A binder for this site on the Mis18-alpha-like protein of Zophobas morio has to meet two kinds of chemistry at once: a short helix bearing charged and polar groups, and a set of strands where aliphatic and aromatic side chains lie among polar ones. It must cover the greasy parts without stranding polar groups that would otherwise bond to water. The structures and binding effects described here are computed predictions, and none has been measured.

Target sequence: MLTTNEESPVDLVTSKDELVSQAPTPIVFQCKNCRVIIGDSFQWVSNNETLNLITLQALSRVVEVSNIMETSRDGEDIGSTFFVLNCGKCRSFLGRKYITSSRELDSLRDLYSLDVSAIDSYQLGTFLIEDGQQTNFKATPSVCSLHTQQLKMERVLLTLNERISNLKEKLEKLKSTVELRRSKRISLN

Starting binder, an 88-residue miniprotein: SDEDARQVAAYERAIDEYEALGSPAEQERYYRSLMPPPQDIFYELYLARRANGGRLPQAEALRILRRLRAEQERRYERFMNLLMGRGR

Co-folded model of the target and the binder:
Amino acid sequence: MLTTNEESPVDLVTSKDELVSQAPTPIVFQCKNCRVIIGDSFQWVSNNETLNLITLQALSRVVEVSNIMETSRDGEDIGSTFFVLNCGKCRSFLGRKYITSSRELDSLRDLYSLDVSAIDSYQLGTFLIEDGQQTNFKATPSVCSLHTQQLKMERVLLTLNERISNLKEKLEKLKSTVELRRSKRISLN
Amino acid sequence: SDEDARQVAAYERAIDEYEALGSPAEQERYYRSLMPPPQDIFYELYLARRANGGRLPQAEALRILRRLRAEQERRYERFMNLLMGRGR
Repeated sequence: MLTTNEESPVDLVTSKDELVSQAPTPIVFQCKNCRVIIGDSFQWVSNNETLNLITLQALSRVVEVSNIMETSRDGEDIGSTFFVLNCGKCRSFLGRKYITSSRELDSLRDLYSLDVSAIDSYQLGTFLIEDGQQTNFKATPSVCSLHTQQLKMERVLLTLNERISNLKEKLEKLKSTVELRRSKRISLN
Repeated sequence: SDEDARQVAAYERAIDEYEALGSPAEQERYYRSLMPPPQDIFYELYLARRANGGRLPQAEALRILRRLRAEQERRYERFMNLLMGRGR
């Protein structure tokens, strides 16, 4: 019998699976006031230490986005416009969804920026015994969430790379064909 | 190290798998399933490999891998410092 039990789901390892298994476990973000889950680090894009923000590309549906546009009156984001993010369960302030911003803050536009002081965080699968409370903030973040604004650009670049790839492949095949035809022509002459 | 070389080989196999997919939609799903952090290293190695017209010399691939991992480590440190804050 040559049809072996060569692969079960548990025993199958692809190159993709090998790479992903090395990724850190995600962090869960909760509203500090009511503890409802509002997002996770899988959606993490960037952080701004001066504004005390972490920026995600998506949040739980429990988070409500105000429909009243406000303008920042002070701080590093002065002049930027945004909608306020509120916890849908307890109504506490969670952060801002920037609509317009300065050039330095352009990367925050149309993303969800949570105020670190308004949230608690917890890494799935970690358990710290020391004082029990510390664990909500110990986490290994996803490093690849560098630039959510670049996410859209990366999708375009990925598509363009695929097109360039396909064109290069077609050119190589055509080049090989032309060289073969030229070789035949020379030898017949 | 030997571990770095194994990681480069794993990325190279992943790029081979990616290129063998039959449609852009399948390739996009493959790329997204990598998830950060490996997604970033995959992306940079893929671009470098395409620019080279074939597999990179191992020394170049190792340099890219190590640079991105060092950058990832620095960003992780900044992220954790922010999350821990002074009100820890």

At the start, the binder's first two helices face the target's helix around Ser15 to Leu19, while its fourth helix lies against the strands near target Ile27, Phe29 and Ile54. Every substitution is in the binder, and each trial is built on and compared with the running best.

Trial 1 combines Q7R, F79L, L82F and M84F. Gln7 grazes target Gln22, Phe79 rests on target Ile27, Phe29, Trp44 and Ile54, Leu82 meets target Asn47, Glu49 and Val116, and Met84 has no lasting contact. The predicted effect is positive, and all four are carried forward. In a shifted pose, Arg7 lies against Gln22, Leu79 keeps Ile27 and Trp44, Phe82 extends to target Asn48 and Asn52 through Ile54, and Phe84 reaches target Ile27, Ser121 and Tyr122. Wider coverage may outweigh the lost salt bridge from binder Arg78 to Glu49, though no substitution can be credited alone.

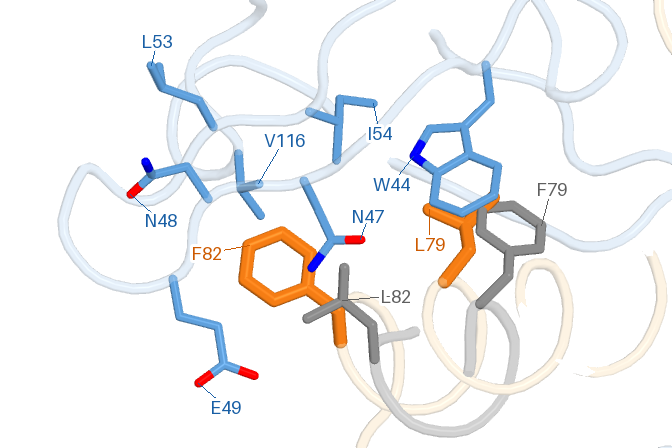
L82F and F79L near target Trp44, Asn47 and Ile54, with old side chains gray, new ones orange and target residues blue. Throughout, dashed lines are the polar contacts of just the one model drawn; a bond that most other predictions lack is treated as absent in the text.

Trial 2 makes Y11R, E17S and P37E. Tyr11 leans on target Leu19, Glu17 hydrogen-bonds to target Ser15, and Pro37 touches target Phe42. The result is a large predicted loss. No reliable pose emerges, so the new contacts are unknown. Placing charges beside two hydrophobic partners while shortening a hydrogen-bonding side chain could account for it.

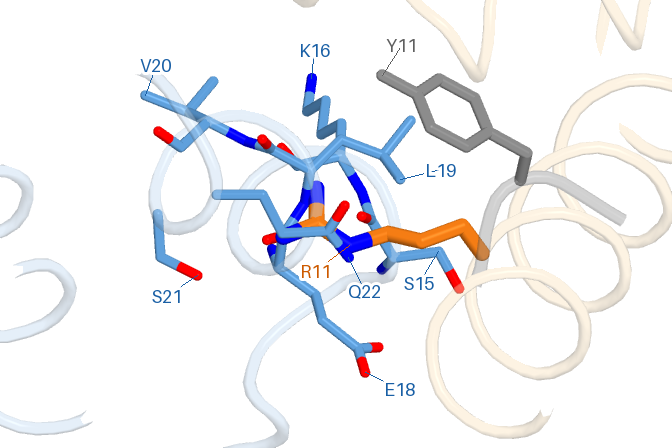
Y11R laid onto the earlier pose, near target Glu18, Leu19 and Gln22.

Trial 3 pairs P37S with Q72W. Pro37 contacts target Phe42, while Gln72 has no regular partner. The variant is far inferior by the score and cannot be placed with confidence. Either the removal of a rigid proline or the arrival of a bulky indole might be responsible.

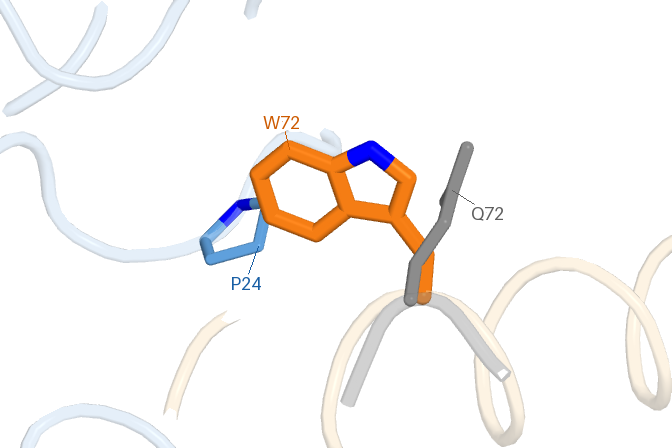
Q72W laid onto the earlier pose, beside target Pro24.

Trial 4 introduces P38S, Q58P and M80K. Pro38 sits on target Leu19 and Val20, Gln58 makes no consistent contact, and Met80 meets target Ile27 and Gln123. This brings a predicted gain and a new running best. Ser38 and Lys80 only brush the target, and Pro58 stays clear. Elsewhere, binder Met35 picks up target Ala23, and binder Pro36 trades target Phe42 for Trp44 and Val45. The benefit may come from this reseating, since the substituted side chains themselves touch less.

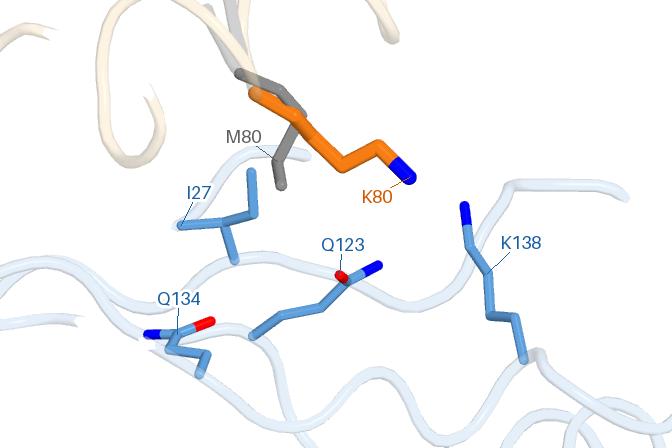
M80K with target Ile27, Gln123, Gln134 and Lys138.

Trial 5 tries Q72W with R78S. Gln72 has no stable contact, and Arg78 just reaches target Glu49. The predicted effect is strongly negative. Trp72 settles on target Pro24 and Ser78 skims target Asn47, but binder Met35 loses target Ala23 and binder Pro36 loses target Gln43 and Trp44. The new ring contact seems a poor exchange for that packing.

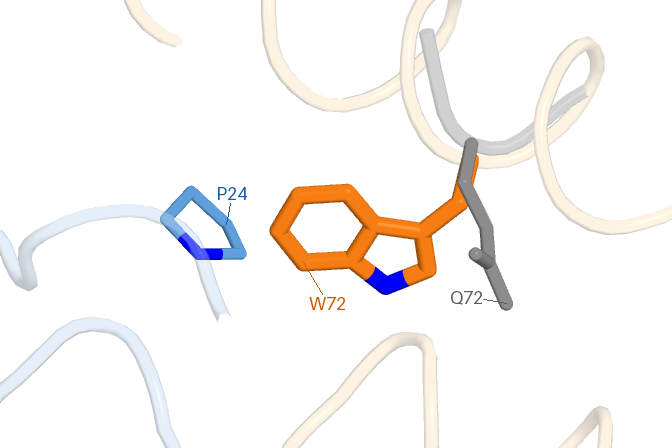
Q72W beside target Pro24, with the old binder laid onto the new pose.

Trial 6 brings together V8I, Q72W and E77A, at positions where none of the old residues regularly touches the target. A large predicted loss follows. Ile8 and Ala77 stay out of contact, Trp72 grazes target Ser41, and binder Met35 and Pro36 lose the same partners as in trial 5. Q72W is common to trials 3, 5 and 6, which makes its bulk a likely culprit, although it is never tested alone.

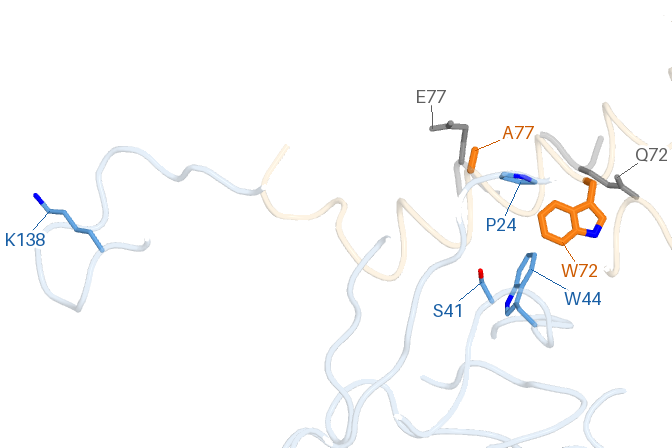
Q72W and E77A with target Pro24, Ser41, Trp44 and Lys138.

Trial 7 consists of S33M and R78Y. Ser33 hydrogen-bonds to target Lys16, and Arg78 lightly touches target Glu49. By the score, the variant is far inferior. Met33 lacks a hydroxyl and merely brushes the lysine, while Tyr78 lies on target Trp44 and Asn47. The pose moves, and binder Pro36 leaves target Gln43, Trp44 and Val45. Both the missing hydrogen bond and the displaced proline could contribute.

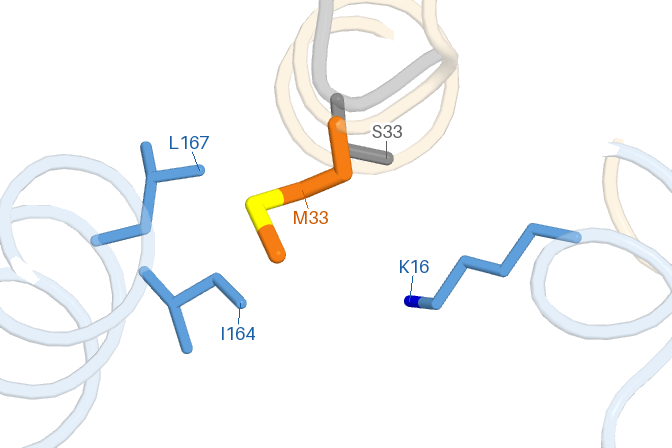
S33M near target Lys16, Ile164 and Leu167, with the old binder laid onto the new pose.

Trial 8 makes R7W and L83S. Arg7 lies against target Gln22, and Leu83 covers target Ile27, Phe29 and Val116. The predicted effect is heavily negative. Trp7 spreads over target Glu18, Leu19 and Gln22, but Ser83 makes only glancing contacts, and the pose shifts, again at a cost to binder Met35 and Pro36. A small polar side chain is probably poor cover for the hydrophobic patch, though the tryptophan may share the blame.

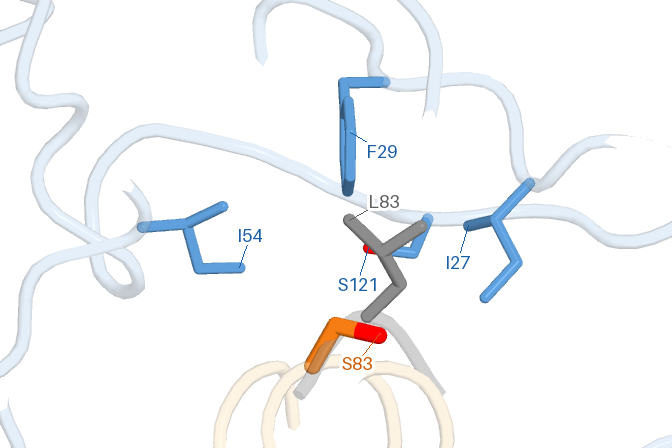
L83S with target Ile27, Phe29, Ile54 and Ser121, the old binder laid onto the new pose.

Trial 9 combines E17M, Y30W, R69F and L79Y. Glu17 hydrogen-bonds to target Ser15, Tyr30 rests on target Lys16, Arg69 bonds to the backbone of target Gln22, and Leu79 touches target Ile27 and Trp44. Together they give a large predicted loss. Trp30 keeps Lys16, but Met17 and Phe69 forfeit their hydrogen bonds. Tyr79 leaves Ile27 for target Ser46 and Asn47 and bonds to the backbone of target Val45, while binder Arg75 loses Trp44. The new polar link may not repay those given up.

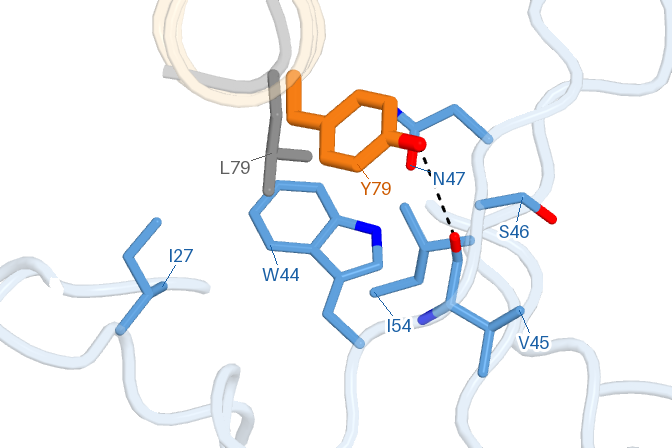
L79Y among target Ile27, Trp44, Val45, Ser46 and Asn47.

Trial 10 tests F82L and F84N. Phe82 contacts target Asn47, Glu49, Asn52, Ile54 and Val116, and Phe84 contacts target Ile27, Ser121 and Tyr122. The predicted effect is about neutral, and the running best stands. Leu82 retains Asn47, Glu49 and Val116, while Asn84 loses touch with the target. Binder Leu79 picks up Asn47 and Ile54, perhaps compensating. Neither ring appears essential in this setting.

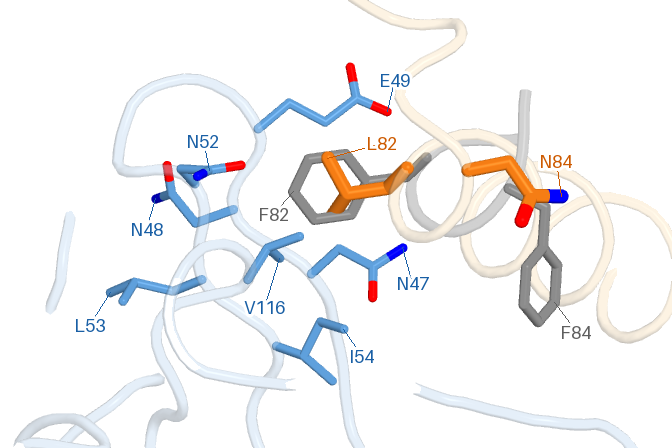
F82L and F84N, shown with target Asn47, Glu49, Ile54 and Val116.

Trial 11 pairs P37S with E77A. Pro37 now only brushes target Trp44, and Glu77 has no persistent contact. The variant is superior by the score and becomes the running best. Neither new residue holds a contact with the target, and although binder Ser38 settles onto target Leu19, the contacts do little to explain the gain. Both substitutions appeared earlier in losing variants alongside Q72W, which adds to the suspicion of that tryptophan.

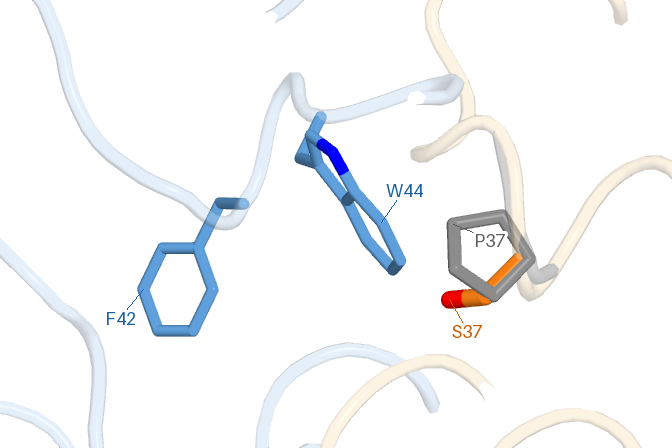
P37S near target Phe42 and Trp44.

Trial 12 introduces Y30P and L83F. Tyr30 lies along target Lys16, and Leu83 sits on target Ile27, Phe29 and Val116. The predicted loss is large, with no dependable pose. Proline lacks the backbone NH that a helix needs and could distort the binder's second helix, while phenylalanine may be too bulky for the leucine's place.

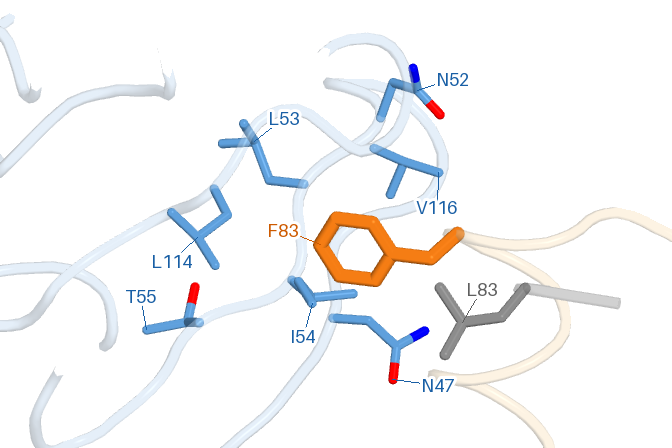
L83F laid onto the earlier pose, near target Asn47, Ile54 and Val116.

Trial 13 makes Y30F and Y76S. Tyr30 contacts target Lys16, while Tyr76 rests on target Pro24, Ile27 and Trp44 and hydrogen-bonds to the backbone of target Thr25. This variant is far inferior by the score, and its placement is uncertain. Y30F removes only a hydroxyl, whereas Y76S removes a well-connected ring and the reach for that backbone bond, making it the likelier cause.

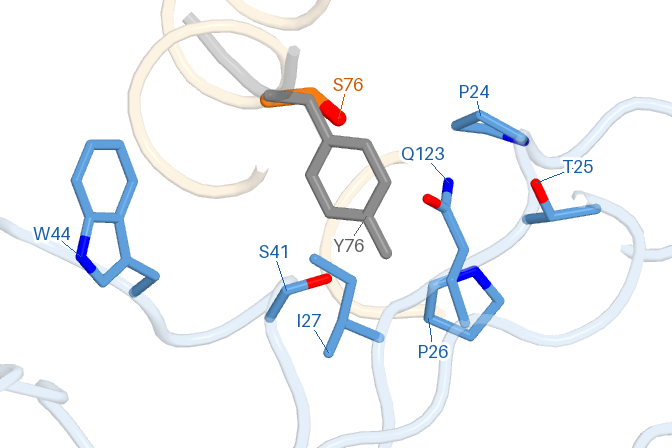
Y76S with target Pro24, Thr25, Ile27 and Trp44.

Trial 14 combines R7Q, Q39K and L79F. Arg7 lies against target Gln22 with a backbone hydrogen bond, Gln39 bonds to target Gln57, and Leu79 touches target Trp44. The score is essentially unchanged, so none is kept. Gln7 still meets Gln22, and Lys39 preserves the bond to Gln57. Phe79 adds target Phe29 and Ile54, but binder Leu83 loses Phe29, suggesting that the neighbors simply share out the same patch differently.

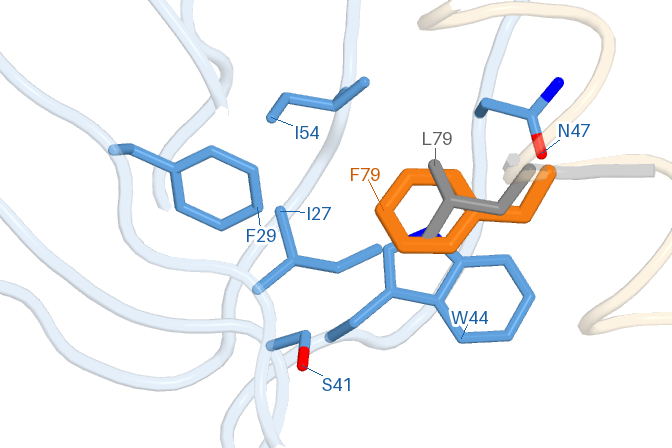
L79F with target Phe29, Trp44 and Ile54.

Trial 15 applies Y30F, M35E, Q39K and Y76S. Tyr30 meets target Lys16, Met35 covers target Val20, Ala23 and Phe42, Gln39 bonds to target Gln57, and Tyr76 contacts target Pro24, Thr25, Ile27 and Trp44. The predicted effect is strongly negative, and no trustworthy pose results. The pair from trial 13 may be enough to explain this, so the cost of putting a carboxylate in Met35's nonpolar surroundings remains unresolved.

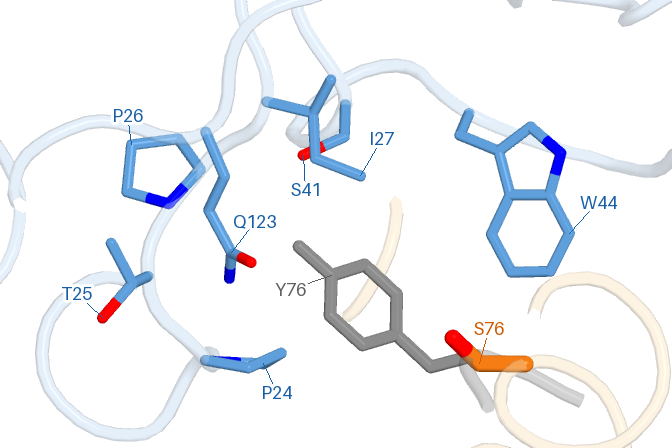
Y76S laid onto the earlier pose, near target Pro24, Thr25, Ile27 and Trp44.

The best design overall comes from trial 11 and carries Q7R, P37S, P38S, Q58P, E77A, F79L, M80K, L82F and M84F. It is far superior to the start by the score, with a confidently predicted interface.

Final binder: SDEDARRVAAYERAIDEYEALGSPAEQERYYRSLMPSSQDIFYELYLARRANGGRLPPAEALRILRRLRAEQERRYARLKNFLFGRGR

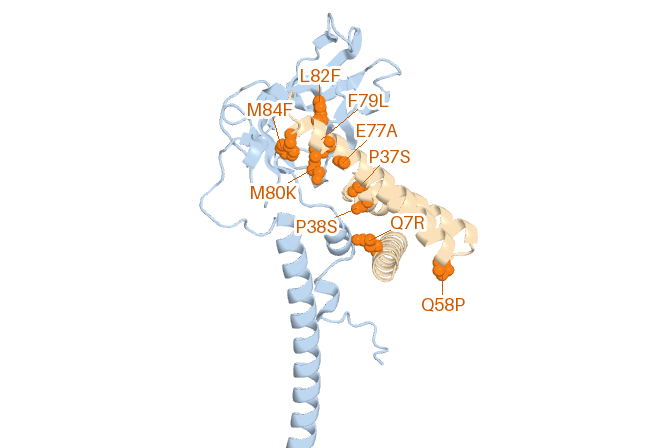
The whole final complex, with the target pale blue, the binder pale orange and side chains that differ from the start as orange spheres.

On the strand side, the predictions favor a binder with Tyr76 offering both a ring and a hydrogen bond near target Thr25, and a medium-sized aliphatic residue, Leu83, over target Ile27, Phe29 and Val116. Nonpolar Met35 and Pro36 belong against target Ala23 and Phe42 through Val45, where binder Arg75 also meets Trp44. Along the target's helix, the favored designs keep Tyr11 on target Leu19, Tyr30 and hydrogen-bonding Ser33 at target Lys16, Glu17 at target Ser15, and Arg13 in a salt bridge with target Glu18. There appears to be latitude for leucine or phenylalanine at binder positions 79 and 82, and for different polar residues at 7, 39 and 84.

Because every trial changes several residues, these preferences are inferences. The predictions argue against tryptophan at binder position 72, shrinking Tyr76, serine or phenylalanine at 83, and trading established hydrogen bonds for nonpolar bulk, especially when new contacts come at the cost of Pro36's seat on target Trp44.